The target is ClpS from Phycisphaerales, an adaptor protein that delivers substrates to the ATP-dependent Clp protease. The binder is a nanobody (VHH) of 121 residues, numbered sequentially along the chain rather than by an antibody scheme.

Target sequence: MASTKTQTNPETSTDQPVPWNVVLLDDDEHSYEYVIRMMQELFGHSIERAFQIAKTVDTEGRVICLTTHKEHAELKRDQILAYGRDPIMEESKGSMSAIIEPAEFGGEDDDTTE

Starting nanobody: EVQLVESGGGTVQPGGSLRLSCEVSGTGIRIIFMGWDRQAPGKQRELVATIFSGGGIIYADSVKGRFAISRDKDKNTVYLEMNNLKPEDTAVYYCDVRYSRGGSSGAIESWGQGTQVTVSS

Backbone model:
Amino acid sequence: MASTKTQTNPETSTDQPVPWNVVLLDDDEHSYEYVIRMMQELFGHSIERAFQIAKTVDTEGRVICLTTHKEHAELKRDQILAYGRDPIMEESKGSMSAIIEPAEFGGEDDDTTE
Amino acid sequence: EVQLVESGGGTVQPGGSLRLSCEVSGTGIRIIFMGWDRQAPGKQRELVATIFSGGGIIYADSVKGRFAISRDKDKNTVYLEMNNLKPEDTAVYYCDVRYSRGGSSGAIESWGQGTQVTVSS
Repeated sequence: MASTKTQTNPETSTDQPVPWNVVLLDDDEHSYEYVIRMMQELFGHSIERAFQIAKTVDTEGRVICLTTHKEHAELKRDQILAYGRDPIMEESKGSMSAIIEPAEFGGEDDDTTE
Repeated sequence: EVQLVESGGGTVQPGGSLRLSCEVSGTGIRIIFMGWDRQAPGKQRELVATIFSGGGIIYADSVKGRFAISRDKDKNTVYLEMNNLKPEDTAVYYCDVRYSRGGSSGAIESWGQGTQVTVSS
């Protein structure tokens, strides 16, 4: 509790929250339609945005779905992990994979509204 | 190598109709989706409609109910029937195809050269 820790300088707080990315990971067990629907239902993305997300994960193996504060990112990741199997793909046995990771300079995509 | 041949553009009055087609040629390819984007002068390219290999279809909200996408699997040809055209539909329309070539290759997305659609009185 020394004076140097009395917060007279906000910079002493390294706890400034950095944004976190919710990252969807590609697999061969989920269709474009599944990803598009999930992005609209869980994140409220427009159809155009959801389609771009699906194309990106298909091309690059991963995509940022949302950039937000950590607790919200954890909730959204867990929602992806609980979304369920793709009913139009017989080989689908469960949800897609997702992670969170710190964003370096703020994510490109922190729009949670439609 | 994949080649895209677009046709069907032109000029119509408001309320008119046009039918676009895009034939995708090439051997050893597996089509993932086919569809159209469009770009009006001074605007960003935007989705119009896409049909996926499994038969699912998406439309941009601005064209839903007026445009209909369909495909002929035997020819790898996709069609866009555009009805009740509005001046806001004026744009260059690009055929948009994503496909893969056998095995482990990643998917490739290609666009055609574009066809002009003009809606004016």

The site is largely helical. The target's Y32, I36, I47 and F51 form a nonpolar surface, bordered by its charged E33, E48, K55 and D58 and its polar T59. The starting nanobody covers this surface with I32 and F33 of CDR1, framework L47, and T50, F52 and I58 of CDR2, while R98 and E109 of CDR3 pair with the target's D58 and K55.

All structures and outcomes here are computed predictions, not laboratory measurements. Each mutant is compared with the parent sequence, the most favorable design up to that point. Swaps always refer to the nanobody.

## Mutant 1: S100R

S100R, in CDR3, leaves predicted binding about the same. The serine has no lasting contact with ClpS, whereas the arginine forms a salt bridge with the target's D58. An exposed ion pair may earn little more than it costs to strip water from the charges. The starting sequence remains the parent.

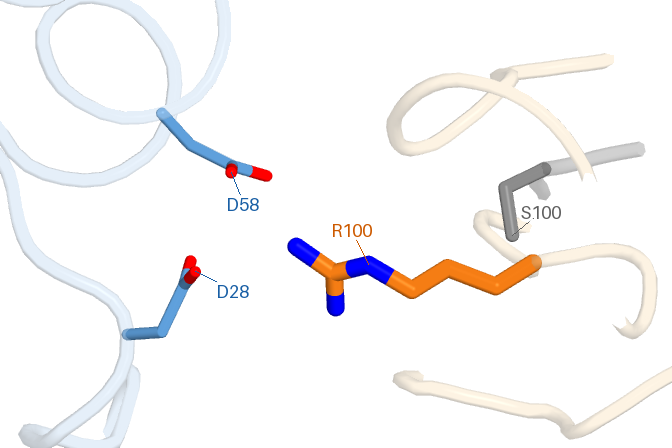
S100R near the target's D28 and D58, with the old side chain in gray, the new one in orange and target residues in blue. Here and below, any dashes link polar atoms that lie close in one sampled model; some don't hold up in repeat predictions, and the text doesn't count them.

## Mutant 2: R98Y

With R98Y, also in CDR3, the nanobody is predicted to bind far worse. The arginine hydrogen-bonds to the target's Y32, T59 and K55 backbone, lies along K55 and pairs with D58. The mutant has no reliable modelled placement, so the tyrosine's contacts are unknown. A broad, rigid ring may fit poorly where a flexible chain lay.

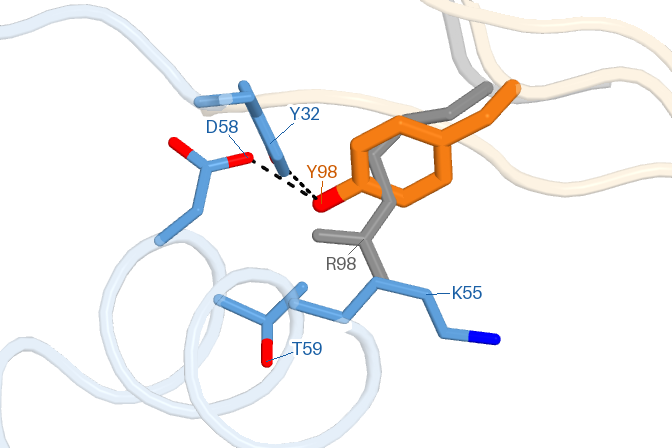
R98Y with the target's Y32, K55, D58 and T59.

## Mutant 3: A107S

The CDR3 swap A107S is expected to enhance affinity. Alanine and serine both merely graze the target's D58, so the local contacts do not explain the gain. Elsewhere, the nanobody's D96 acquires a salt bridge with the target's K55, while its R98 loses its packing and backbone hydrogen bond with that lysine. The hydroxyl may act indirectly, by adjusting the loop. A107S enters the parent sequence.

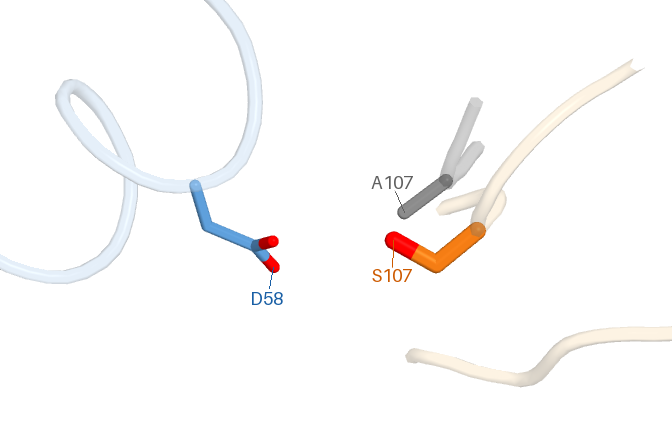
A107S beside the target's D58.

## Mutant 4: F52Y/G55Y/Y59G

F52Y/G55Y/Y59G, all in CDR2, makes the modelled interaction much weaker. The nanobody shifts on its site. Its Y52 keeps the target's I36 and F51 but trades Y32 and E33 for I47, which the new Y55 also meets, and G59 loses the tyrosine's faint contact there.

The nanobody's I57 now lies against the target's E48 and F51, but its I32, F33 and L47 lose their hold on Y32, K55 and E48, respectively, and its E109 approaches the like-charged D58 of ClpS. The new arrangement seems a poor exchange, though no single swap can be blamed.

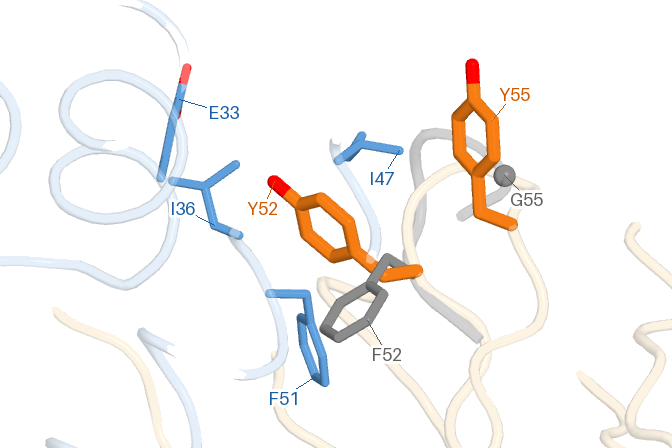
F52Y and G55Y with the target's E33, I36, I47 and F51, the old binder laid onto the new pose.

## Mutant 5: F52H/G54Y

The CDR2 pair F52H/G54Y is expected to reduce affinity sharply, and no dependable complex emerges. In the parent, F52 nestles among the target's Y32, E33, I36 and F51, and G54 just brushes E33. Histidine is smaller and more polar than phenylalanine, while tyrosine adds bulk where there was no side chain. Either could upset the fit.

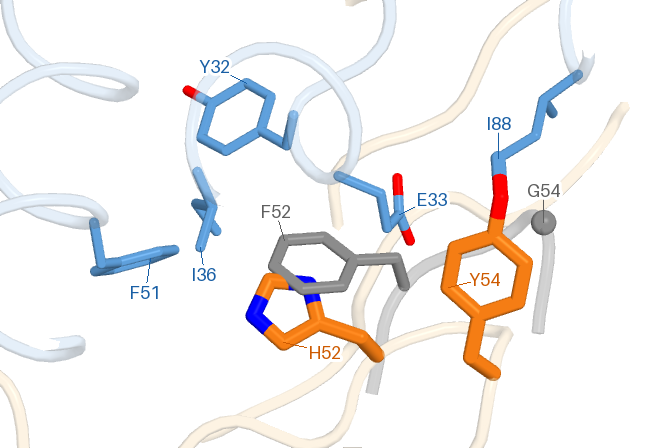
F52H and G54Y with the target's Y32, E33, I36, F51 and I88.

## Mutant 6: F52I

F52I alone is predicted to bind far worse. Isoleucine still meets the target's Y32 and E33 but no longer reaches I36 or F51, and a new backbone hydrogen bond from framework D61 to the target's E48 does not compensate. Being hydrophobic is apparently not enough here: the flat phenyl ring spans a surface that a shorter, branched chain cannot.

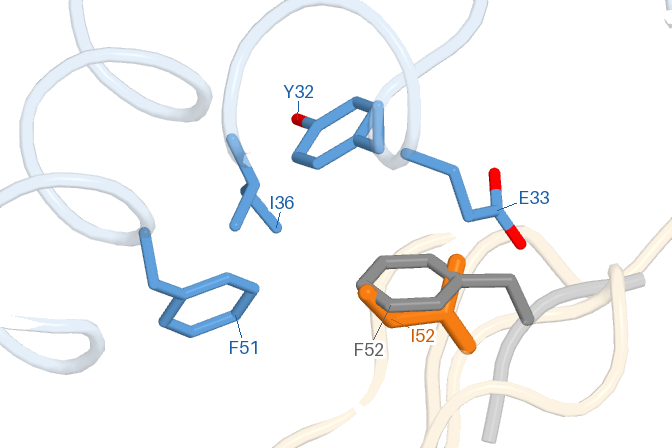
F52I with the target's Y32, E33, I36 and F51.

## Mutant 7: F33Q/T50H/I58L

Under F33Q/T50H/I58L, spanning CDR1 and CDR2, the modelled interaction gets much weaker, and the docking becomes uncertain. All three original side chains touch the target's F51, with F33 also reaching its Y32 and K55, and I58 its I47. Losing a phenyl ring, adding a polar ring and moving a branch point together probably spoil the fit around F51.

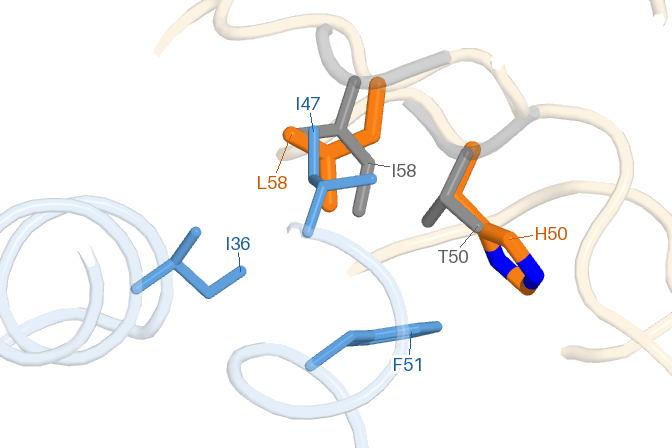
I58L and T50H with the target's I36, I47 and F51.

## Mutant 8: G54A/S107K/E109H

G54A/S107K/E109H is predicted to bind worse. In CDR2, A54 only skims the target's E33 and I88. In CDR3, K107 turns a glancing contact with the target's D58 into a salt bridge, but H109 gives up the glutamate's salt bridge with the target's K55. The ion pair lost may be worth more than the one gained, although the swaps are not tested separately.

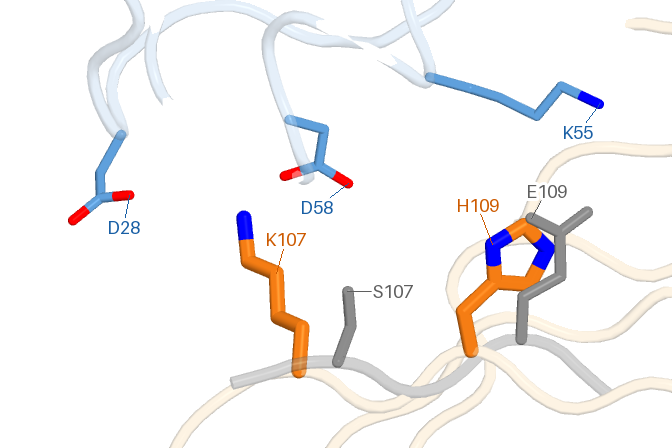
S107K and E109H with the target's D28, K55 and D58.

## Mutant 9: G54S/S100R

With G54S/S100R, the modelled interaction gets stronger. Where glycine hardly met the target's E33, S54 hydrogen-bonds to it, a natural role for a small hydroxyl beside a carboxylate. R100 again pairs with the target's D58, while the nanobody's D96 loses its bridge to K55 of ClpS. Since S100R alone was neutral, G54S is the likelier source of the gain, but that test used an earlier parent. Both swaps are carried forward.

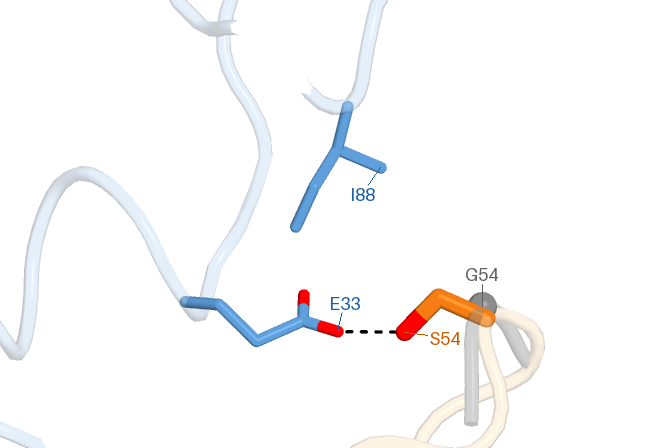
G54S with the target's E33 and I88.

## Mutant 10: F33P/Y59W

F33P/Y59W is expected to reduce affinity greatly. The CDR1 phenylalanine rests against the target's Y32, F51 and K55, whereas proline keeps no persistent contact and also constrains the backbone. In CDR2, W59 remains as marginal to the target's I47 as the tyrosine was. The contacts therefore point toward the missing phenyl ring as the likelier cause.

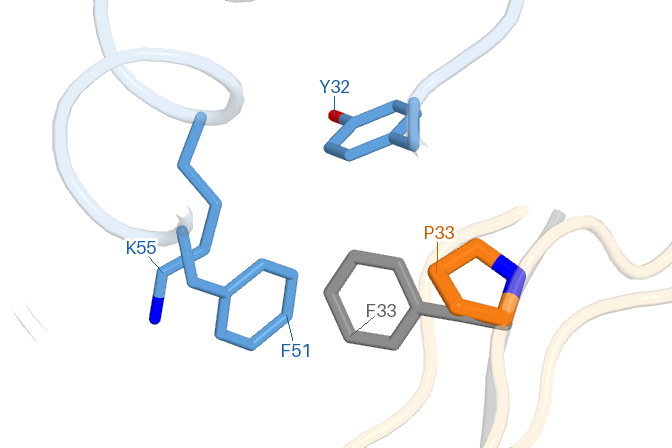
F33P with the target's Y32, F51 and K55.

## Mutant 11: S54R/G56R/S107A

The mutant S54R/G56R/S107A is predicted to bind far worse. R54 forfeits the serine's hydrogen bond to the target's E33 and only grazes I88. R56 lies against E33 but brings its charge near the target's R37. A107 removes a hydrogen bond that S107 makes to the target's D58 in this parent. An acidic target residue evidently does not guarantee a home for arginine, perhaps because a basic one sits nearby.

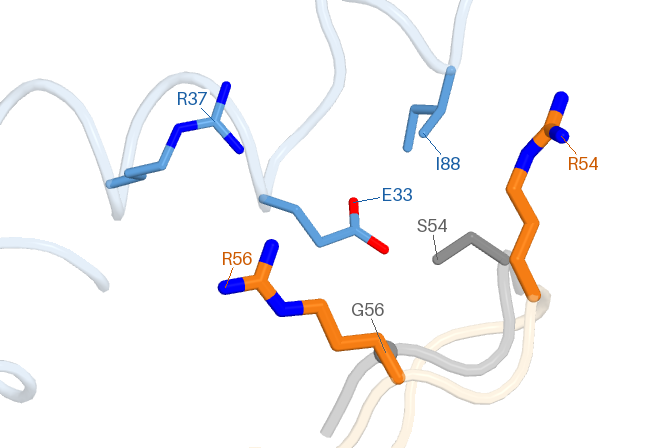
G56R and S54R with the target's E33, R37 and I88.

## Mutant 12: I58Y/R98F

I58Y/R98F greatly weakens the modelled interaction, leaving no trustworthy picture of the complex. In the parent, I58 sits against the target's I47 and F51, while R98 engages its Y32, D58 and T59. Both swaps put a wide ring in place of a narrower side chain, and crowding at either position is plausible.

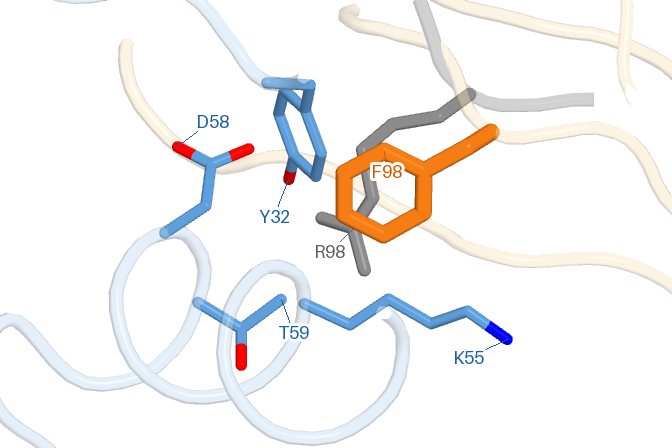
R98F with the target's Y32, K55, D58 and T59.

## Mutant 13: I58L/R98Y

For I58L/R98Y, predicted binding is again far worse. L58 keeps the isoleucine's partners, the target's I47 and F51. Y98 hydrogen-bonds to the target's Y32 and D58 and leans on Y32 and K55, but lacks the arginine's salt bridge and its link to T59. These reasonable-looking contacts hardly explain so large a drop. The result of R98Y alone suggests that the ring is at fault.

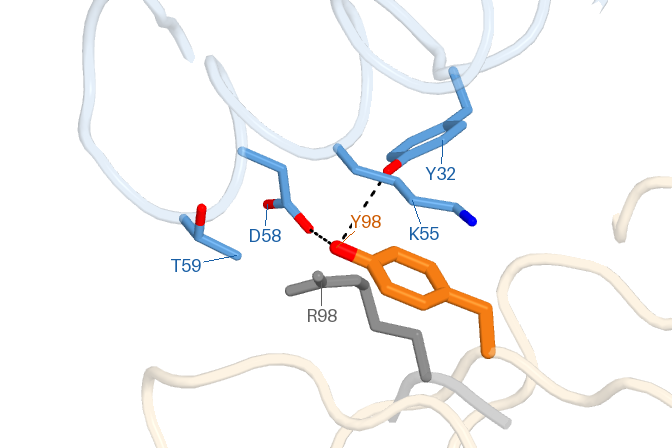
R98Y with the target's Y32, K55, D58 and T59.

## Mutant 14: S54P/I58E/Y59F

S54P/I58E/Y59F, within CDR2, is expected to reduce affinity steeply. P54 cannot hydrogen-bond to the target's E33, although the nanobody's G56 backbone now does. E58 forms a salt bridge with the target's R37 and still touches I47, but leaves F51. The nanobody's F59 stays peripheral, and its L47 parts from the target's E48. A new ion pair probably cannot repay placing a charge on a nonpolar surface and losing the serine.

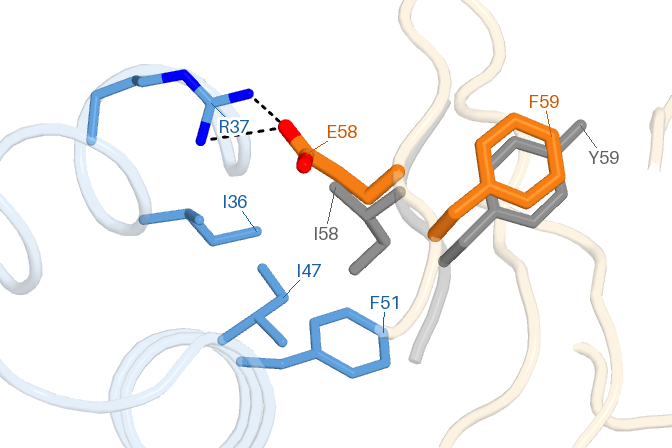
I58E and Y59F with the target's I36, R37, I47 and F51.

## Mutant 15: T50L/E109K

With T50L/E109K the modelled interaction gets far weaker, and the nanobody has no well-defined position. In the parent, T50 touches the target's F51 and E109 pairs with its K55. Leucine may be too large for the threonine's space, and lysine would replace attraction to K55 with repulsion. Their shares cannot be separated.

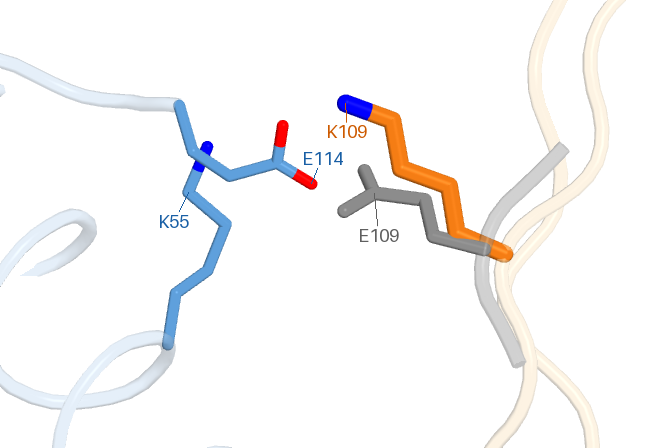
E109K with the target's K55 and E114.

## Mutant 16: G56S/R98M/G106E

G56S/R98M/G106E is predicted to bind better. In CDR2, S56 turns a slight touch on the target's E33 into close packing and a hydrogen bond. In CDR3, M98 surrenders the arginine's hydrogen bonds and salt bridge and instead lies against the target's K55 and T59. Position 106 has no lasting target contact before or after.

Elsewhere, the nanobody's D96 regains its bridge to the target's K55, its E109 presses against that lysine, and its D61 backbone bonds to the target's E48. A positive charge at 98 is thus dispensable in this setting, and a flexible neutral chain may suit the neighboring lysine. No swap earns sole credit, and all three join the parent sequence.

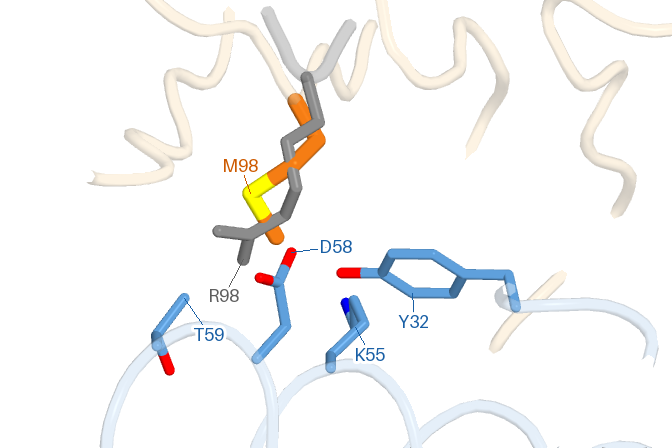
R98M with the target's Y32, K55, D58 and T59.

## Mutant 17: I58S/R100H

I58S/R100H is expected to reduce affinity markedly. S58 loses the target's F51 and scarcely reaches its I47, while H100 drops the salt bridge to the target's D58. The nanobody's F33 also loses touch with K55 of ClpS, and its S56 with E33. Given the modest effect of R100 alone, uncovering the nonpolar surface is probably the greater cost.

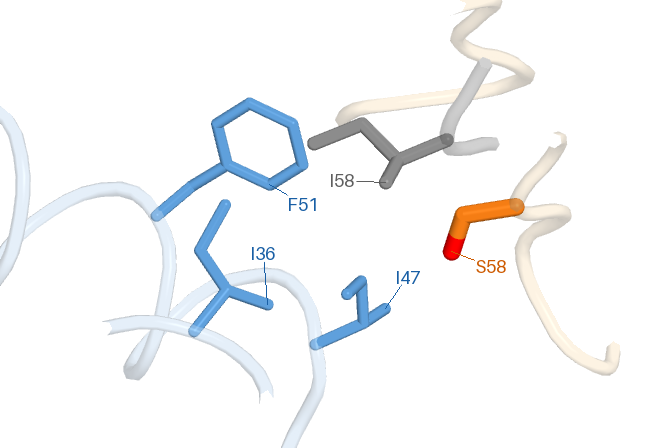
I58S with the target's I36, I47 and F51.

## What ClpS asks of a binder

The best design overall is mutant 16, carrying G54S/G56S/R98M/S100R/G106E/A107S relative to the start. It is predicted to bind far better than the starting nanobody, with a confidently modelled interface.

Final sequence: EVQLVESGGGTVQPGGSLRLSCEVSGTGIRIIFMGWDRQAPGKQRELVATIFSSGSIIYADSVKGRFAISRDKDKNTVYLEMNNLKPEDTAVYYCDVMYRRGGSSESIESWGQGTQVTVSS

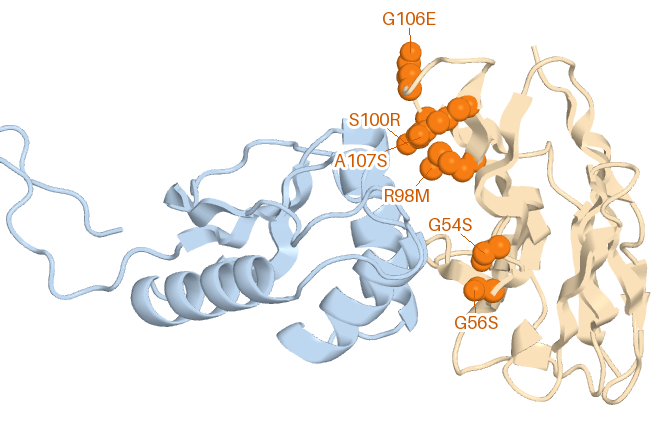
The final complex, with the target in pale blue, the binder in pale orange and the side chains that differ from the start as orange spheres.

The predictions favor preserving the cover over the target's Y32, I36, I47 and F51: phenylalanines at nanobody positions 33 and 52, compact T50 and nonpolar I58, flanked by I32 and L47. The evidence is clearest for F52, since the others were changed only in combination or not at all.

Around this core, the predictions favor small hydroxyls, with S54 and S56 facing the target's E33 and S107 facing its D58. The nanobody's acidic D96 and E109 complement the target's K55, and its R100 pairs with D58, though with little effect alone. Position 98 appears to suit a long, flexible chain, with methionine in the best design.

The changes to avoid, by these predictions, are rings at 98, smaller or more polar replacements in the core, bulk or proline at 54, arginine near the target's R37, and loss of the acid at 109. A new salt bridge is no assurance of a better design, especially if it displaces a well-fitted contact.